Substitutions in a minibinder against an AsnC/Lrp domain protein

The target was a bacterial transcription regulator AsnC/Lrp ligand binding domain-containing protein.

Target sequence: MSNRAYILIDVLPGRTSDVVKVLHDIPKITTVDSCWEKPDIIIVVEAQNQDALTQLVLSRVHEIDGVAKTDIHLVYRLKDNTAA

Starting binder sequence: HLTPEEAEAALLRGIALQWGGLAAAIVDFFRKAVADPGMSRRGKRRLVDFARVQLKKLEGYYEIAKRYGPEKEARQFERNLEEWRELIERLAQ

Co-folded model of the target and the binder:
Amino acid sequence: MSNRAYILIDVLPGRTSDVVKVLHDIPKITTVDSCWEKPDIIIVVEAQNQDALTQLVLSRVHEIDGVAKTDIHLVYRLKDNTAA
Amino acid sequence: HLTPEEAEAALLRGIALQWGGLAAAIVDFFRKAVADPGMSRRGKRRLVDFARVQLKKLEGYYEIAKRYGPEKEARQFERNLEEWRELIERLAQ
Repeated sequence: MSNRAYILIDVLPGRTSDVVKVLHDIPKITTVDSCWEKPDIIIVVEAQNQDALTQLVLSRVHEIDGVAKTDIHLVYRLKDNTAA
Repeated sequence: HLTPEEAEAALLRGIALQWGGLAAAIVDFFRKAVADPGMSRRGKRRLVDFARVQLKKLEGYYEIAKRYGPEKEARQFERNLEEWRELIERLAQ
């Protein structure tokens, strides 16, 4: 089962376009949205497990020139709480 | 049958366990980063900045794990956070 997360990204002033271009080249990222308010960019990532998620964020996303902050928001599934 | 309160507690426990797993993965990454003599001072500062954002959040999820999660996993979560704080201090030097 994959781990889905939203990654909230702040960029340095004027760097949104550059960062978005790099994000589009990363295969595990399914969505890249730039925003009018903070965070500057929201992406959706699907990873096989927590280790893969950590590697993707810390080795690829956070290292992008122009990225100031990254914040990981894990997705959970409400359907798993149905009555038995 | 679960009450709405019991169902919410079970959901919060699942969320807390998922975040505990992420904490363990992050600690492993930071342990390697601290040991890497080739990491630049800029690289270290960037990891510290990331860590400060995530640590504050993970401390909140640890409180949920302590209250709702299995004791064994909550203790492991606590150990990971303690180690992470130490690793952040070493990276921030």

All structures and binding outcomes here were predicted by computation, and none was measured in an experiment.

Trial 1. Phe29Leu replaced an aromatic ring in the binder's first helix that rested against Thr54, Gln55 and Leu58 of a target helix. Predicted binding was weaker than for the starting design, which remained the running best. The variant could not be placed reliably on the target, so its contacts were unknown. The smaller leucine may have covered this helical surface less well than the flat ring.

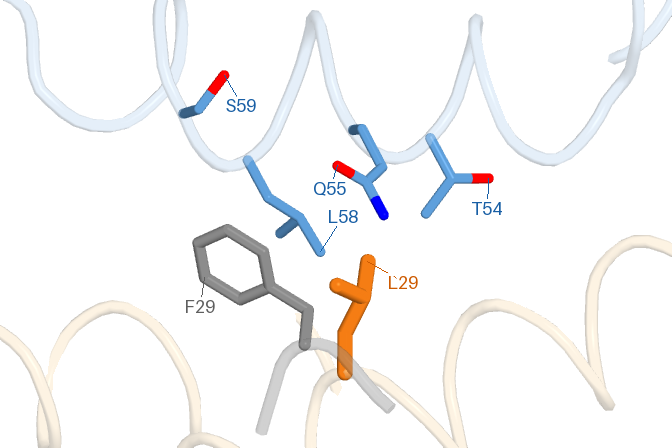
Binder Phe29Leu, with the old side chain in gray, the new one in orange, and target Thr54, Gln55, Leu58 and Ser59 in blue. The close-ups each come from a single predicted structure, whose polar contacts are dashed; a bond that most other predictions lack is treated as absent in the text.

Trial 2. Gly43Arg added a long, positively charged side chain to the binder's second helix, where glycine had made no consistent contact with the target. The substitution was expected to help and was carried forward in the running best. Arg43 lay against target Glu63. Its reach and its charge, opposite to that of the glutamate, probably made an idle position useful.

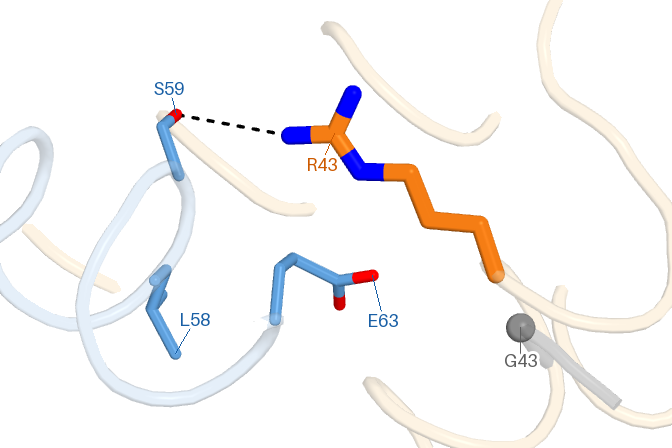
Binder Gly43Arg beside target Leu58, Ser59 and Glu63.

Trial 3. Arg43Ile exchanged that arginine, which touched target Glu63, for a branched hydrocarbon side chain. Predicted binding became much weaker, and Arg43 stayed. No dependable bound arrangement emerged. Isoleucine is shorter and uncharged, and it plausibly made a poor neighbor for an acidic residue.

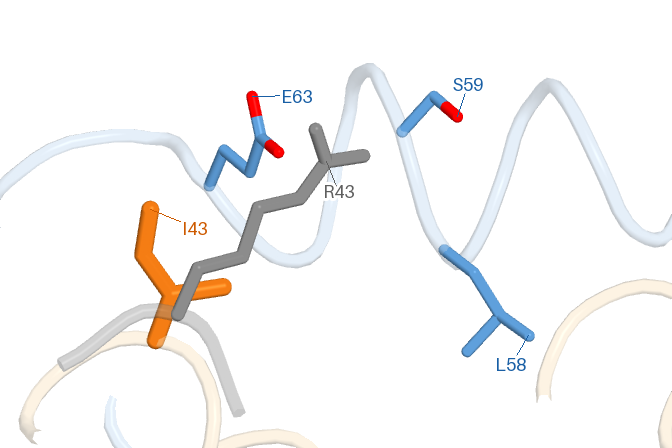
Binder Arg43Ile with target Leu58, Ser59 and Glu63.

Trial 4. Gln18Met altered a first-helix binder residue that contacted target Leu74, hydrogen-bonded to the backbone of target Val75, and used its own backbone to bond with target Gln50. Predicted binding was essentially unchanged, so glutamine was retained. Methionine kept the Gln50 and Leu74 interactions, lost the Val75 bond and reached target Tyr76. The added nonpolar contact may have offset the missing hydrogen bond.

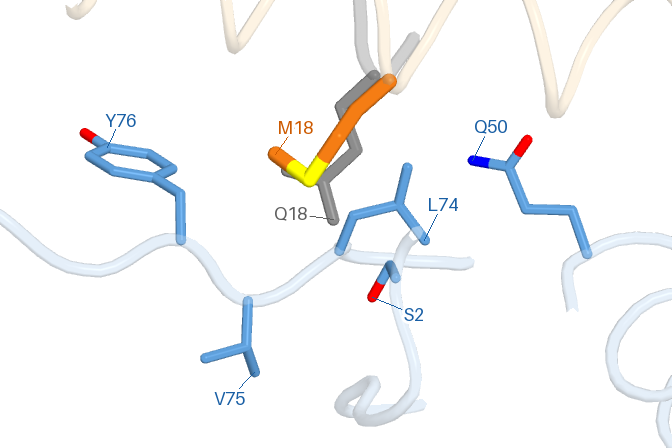
Binder Gln18Met among target Gln50, Leu74, Val75 and Tyr76.

Trial 5. Arg46Asn shortened a side chain in the binder's second helix. The arginine had hydrogen-bonded to the target backbone at His62 and Val67 and formed a salt bridge with target Glu63, while its own backbone bonded to His62. This substitution was expected to hurt greatly and was dropped. The modelled complex was too uncertain to assign contacts. Asparagine can donate hydrogen bonds, but it probably lacked the length and charge to engage the same groups.

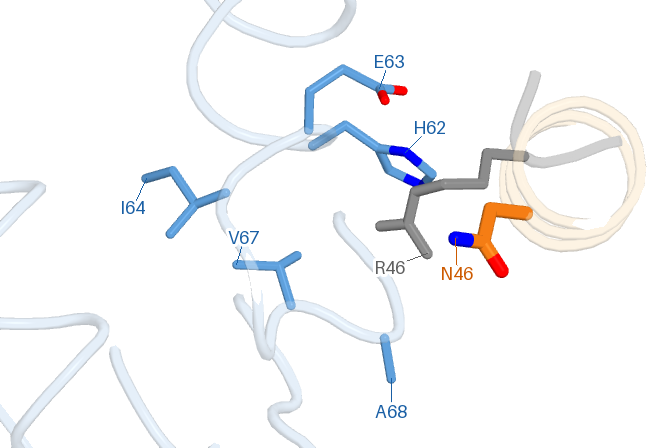
Binder Arg46Asn near target His62, Glu63, Ile64 and Val67.

Trial 6. Leu11Ile moved the branch point of a side chain in the binder's first helix that leaned on target loop residues Tyr76 and Leu78. There was no appreciable change in predicted binding, and the running best kept leucine. Isoleucine touched both of the same residues, suggesting that this loop accepted either hydrophobic shape.

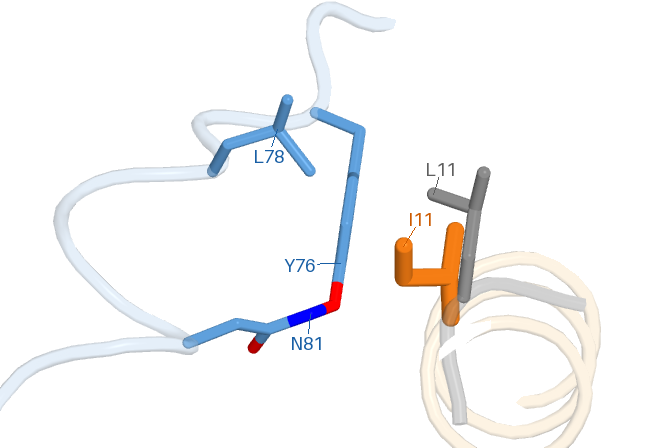
Binder Leu11Ile alongside target Tyr76, Leu78 and Asn81.

Trial 7. Leu47Ile made the same exchange in the binder's second helix, where leucine only grazed target Leu58. Predicted binding was weaker, so Leu47 remained. The variant had no trustworthy placement on the target, and so light an original contact did not readily explain the loss. Branching closer to the backbone may have disturbed the binder's own helix packing.

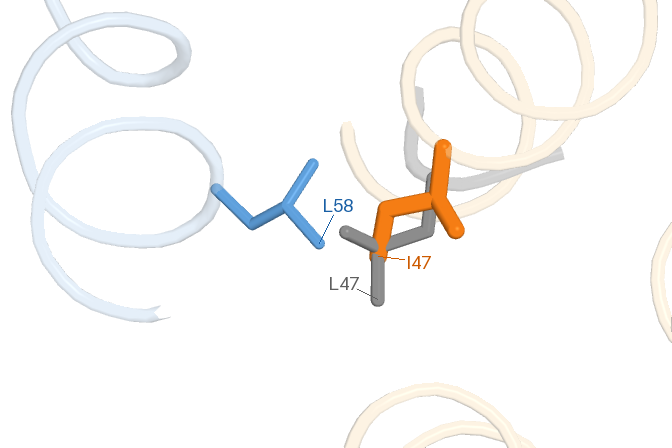
Binder Leu47Ile next to target Leu58.

Trial 8. Phe29Met put a flexible side chain in place of the binder ring that covered target Thr54, Gln55 and Leu58. It was expected to hurt binding severely and was not kept. How this variant sat on the target could not be resolved. Together with the leucine result, this suggested that hydrophobicity alone was insufficient and that the ring's breadth and rigidity mattered.

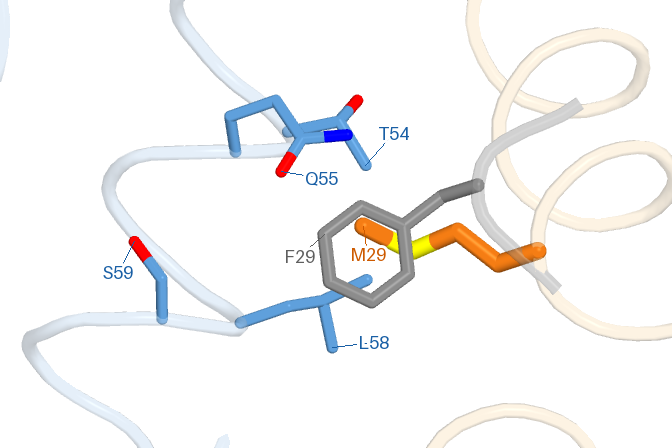
Binder Phe29Met with target Thr54, Gln55, Leu58 and Ser59.

Trial 9. Arg43Asn replaced the binder arginine lying against target Glu63 with a short, neutral amide. The result was far weaker predicted binding, and arginine was again retained. No reliable complex was obtained. Since both a polar and a nonpolar replacement had fared poorly, the advantage of arginine probably lay in its length, its positive charge or both.

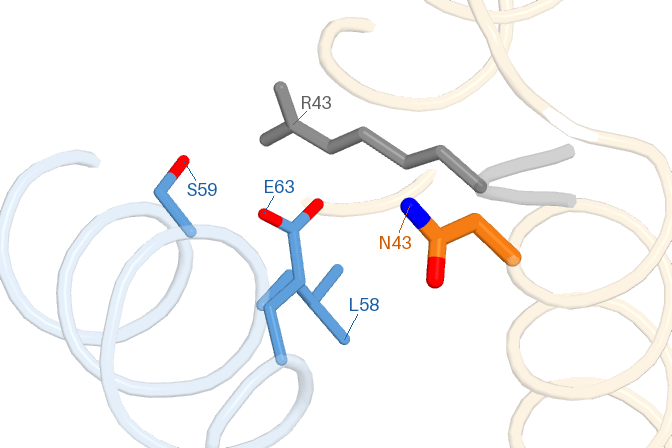
Binder Arg43Asn near target Leu58, Ser59 and Glu63.

Trial 10. Trp19Tyr changed an aromatic residue in the binder's first helix that sat against His73 and Leu74 of a target strand. Predicted binding was much stronger, and the variant, which also carried Arg43, became the running best. Tyrosine gave up the His73 contact, stayed against Leu74 and added a hydrogen bond to the Leu74 backbone. Elsewhere, binder Phe50 lost contact with target Val57 and Thr70. The gain likely came from a ring that could preserve packing while offering a hydroxyl to the strand backbone.

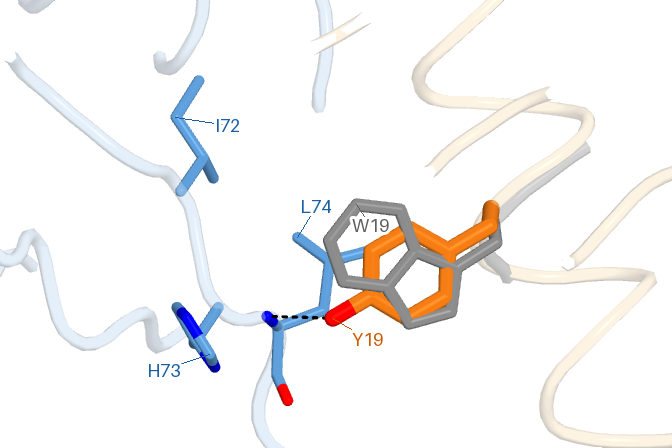
Binder Trp19Tyr beside target Ile72, His73 and Leu74.

Trial 11. Asp28Arg reversed the charge of a first-helix binder residue that lay close to the similarly negative target Asp51. The substitution was expected neither to help nor to hurt, and it was not adopted. Arg28 did form a salt bridge with Asp51, so the contacts alone did not account for the outcome. Water may have screened these charges enough to make both repulsion and attraction minor.

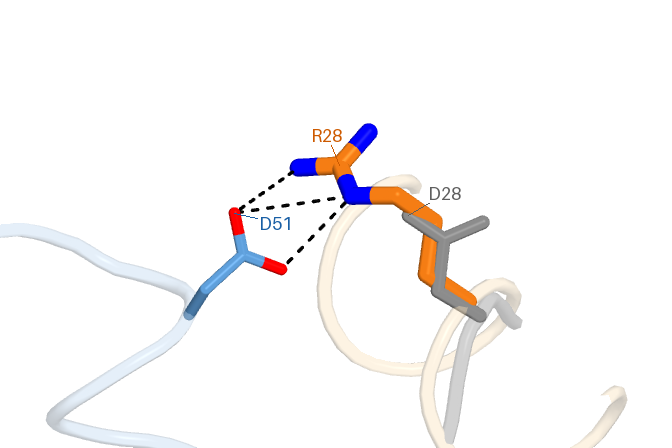
Binder Asp28Arg with target Asp51.

Trial 12. Arg46Thr introduced a small, branched residue where the binder's arginine lay against target His62, bonded to it through its own backbone, and hydrogen-bonded to the target backbone at His62 and Val67. Predicted binding was far weaker, leaving Arg46 in place. Threonine made only a glancing contact with His62, and the hydrogen bonds were gone. Like asparagine, it was probably too short to reach the target backbone.

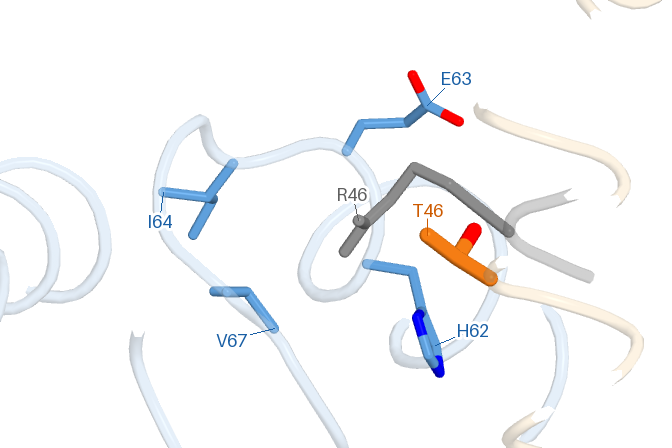
Binder Arg46Thr among target His62, Glu63, Ile64 and Val67.

Trial 13. Ile26Val trimmed a side chain in the binder's first helix that just brushed target Thr54. Predicted binding stayed about level, and Ile26 was kept. Valine settled against Thr54, while binder Arg42 gained a salt bridge with target Glu63 and binder Val53 met target Asp71. These additions brought no evident benefit and may have been too marginal to matter.

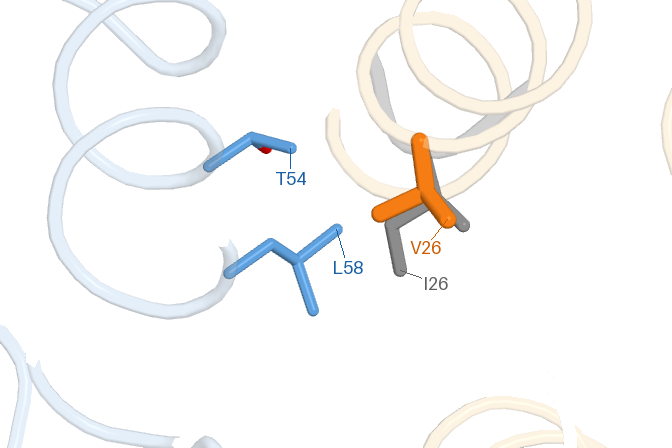
Binder Ile26Val next to target Thr54 and Leu58.

Trial 14. Phe29Ile placed a branched aliphatic residue where the binder's ring met target Thr54, Gln55 and Leu58. This was expected to hurt considerably, and phenylalanine stayed. Isoleucine touched the same residues, but the surrounding interface shifted. Binder Phe50 and Val53 gained contacts with target Val57 and Asp71, respectively, and binder Gln54 bonded to the backbone of target Ile72. Meanwhile, binder Ala25 and Arg43 lost their respective packing against target Gln50 and Glu63, and binder Asp28 no longer lay near target Asp51. The different shape may have seated the whole binder less favorably.

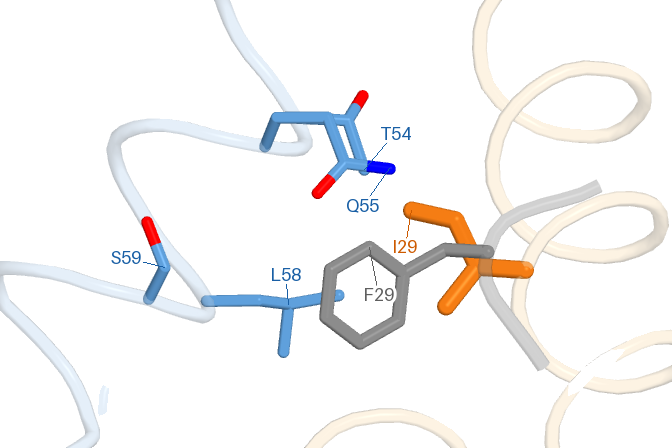
Binder Phe29Ile alongside target Thr54, Gln55, Leu58 and Ser59.

Trial 15. Lys57Gln neutralized a second-helix binder residue that formed a salt bridge with target Asp71 and a hydrogen bond to the backbone of target Ile72. Predicted binding hardly moved, so lysine remained. Glutamine preserved the backbone bond without the salt bridge. Binder Gln54 also bonded to that backbone, and binder Arg42 paired with target Glu63. Either the original salt bridge contributed little or the new interactions may have compensated.

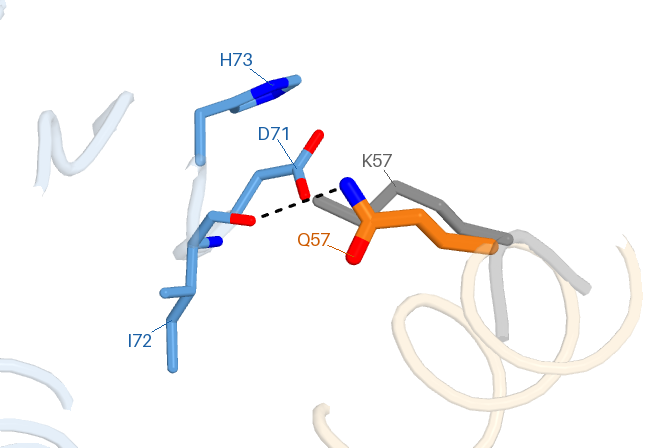
Binder Lys57Gln near target Asp71, Ile72 and His73.

Trial 16. Phe50Trp enlarged an aromatic residue in the binder's second helix that nestled among target Leu58, His62 and Ile72. The substitution was expected to help, and it joined Arg43 and Tyr19 in the running best. Tryptophan kept the Leu58 and His62 contacts, gave up Ile72, and hydrogen-bonded to both the backbone and the side chain of target Thr70. Its ring NH, which phenylalanine lacks, probably supplied a polar anchor beside the hydrophobic packing.

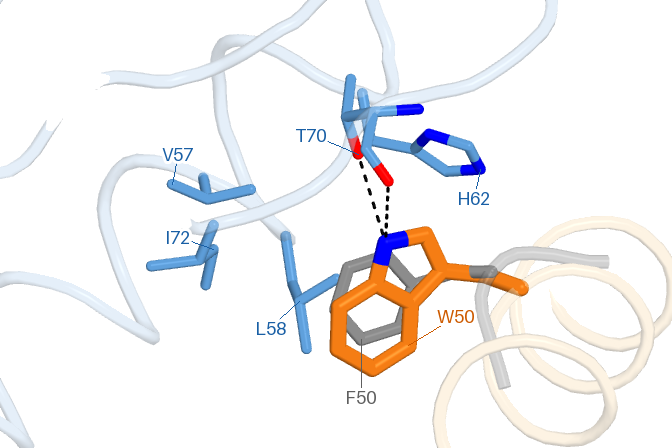
Binder Phe50Trp among target Val57, Leu58, His62, Thr70 and Ile72.

Trial 17. Leu11Ile was tried on the updated running best, in which the binder's leucine touched only target Tyr76. Predicted binding was again about the same, and leucine was retained. Isoleucine reached target Leu78 as well as Tyr76, but the extra loop contact appeared to be worth little.

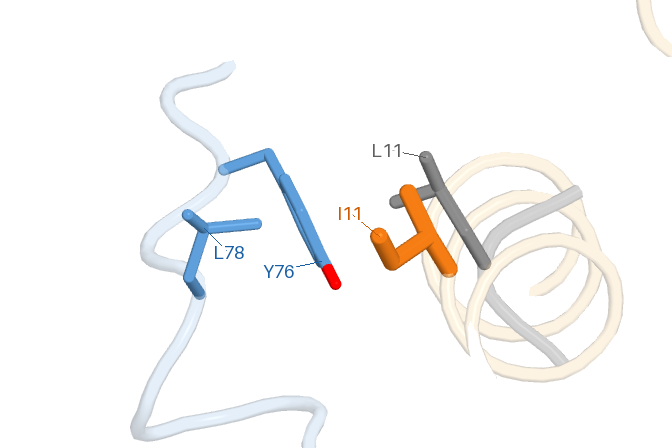
Binder Leu11Ile beside target Tyr76 and Leu78.

Trial 18. Phe29Leu was also repeated, with the binder's ring still resting on target Thr54, Gln55 and Leu58. Weaker predicted binding followed, and Phe29 was kept. This time the leucine could be located, and it touched the same target residues. The list of partners therefore did not explain the loss, which may have reflected a poorer fit than the aromatic face provided.

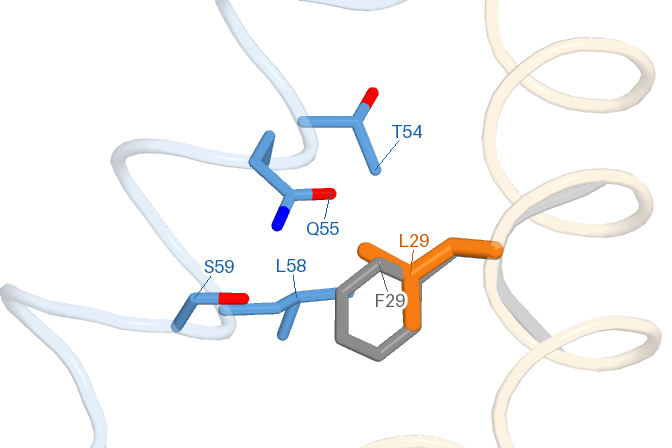
Binder Phe29Leu with target Thr54, Gln55, Leu58 and Ser59.

Trial 19. Gly21Ala added a methyl group to the binder's first helix at a position in faint contact with target Gln50. The expected effect on binding was neutral, and glycine stayed. Alanine likewise only skimmed Gln50, while neighboring binder Leu22 lost its backbone hydrogen bond to that residue. There seemed to be room for the methyl, but little for it to gain.

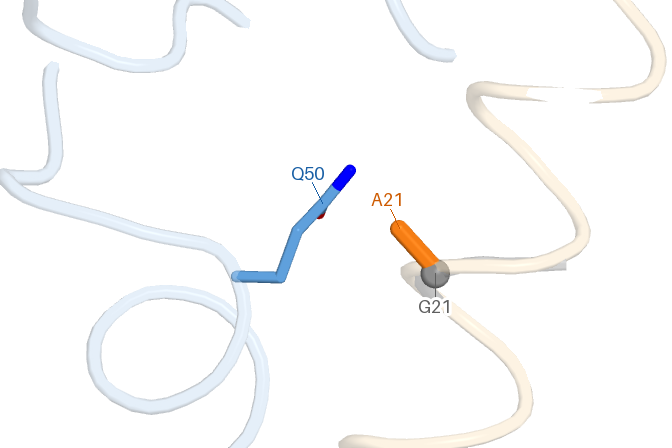
Binder Gly21Ala next to target Gln50.

The best design overall came from trial 16 and combined Trp19Tyr, Gly43Arg and Phe50Trp. Its predicted binding was much stronger than that of the starting design, and its interface was modelled with confidence.

Final binder sequence: HLTPEEAEAALLRGIALQYGGLAAAIVDFFRKAVADPGMSRRRKRRLVDWARVQLKKLEGYYEIAKRYGPEKEARQFERNLEEWRELIERLAQ

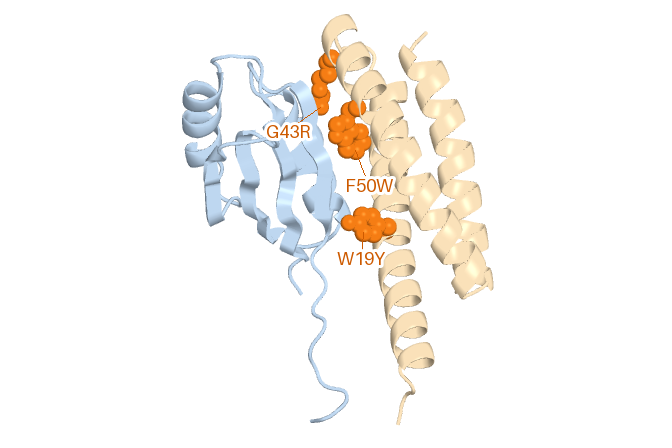
The whole final complex, with the target in pale blue, the binder in pale orange, and the side chains from Trp19Tyr, Gly43Arg and Phe50Trp as orange spheres.

Against this target, the predictions favored an interface carried by aromatic rings and arginines. Binder positions 19 and 50 did best with rings that could also hydrogen-bond to target strand residues: tyrosine to Leu74 and tryptophan to Thr70. Size alone was no guide, since one ring shrank and the other grew. Binder position 29 favored phenylalanine over every nonaromatic replacement tried against target Thr54, Gln55 and Leu58. Arginine was preferred at binder position 43, where it formed a salt bridge with target Glu63 in the final model, and at position 46, where it reached the target backbone at His62 and Val67. Leucine suited binder position 47, beside target Leu58.

The predictions argued against shorter, neutral residues in place of either arginine, leucine, methionine or isoleucine at binder position 29, and isoleucine at 47. Binder positions 11, 18, 21, 26, 28 and 57 tolerated the substitutions tried without benefiting from them, so an extra contact or salt bridge in a model was not by itself a sign of stronger predicted binding.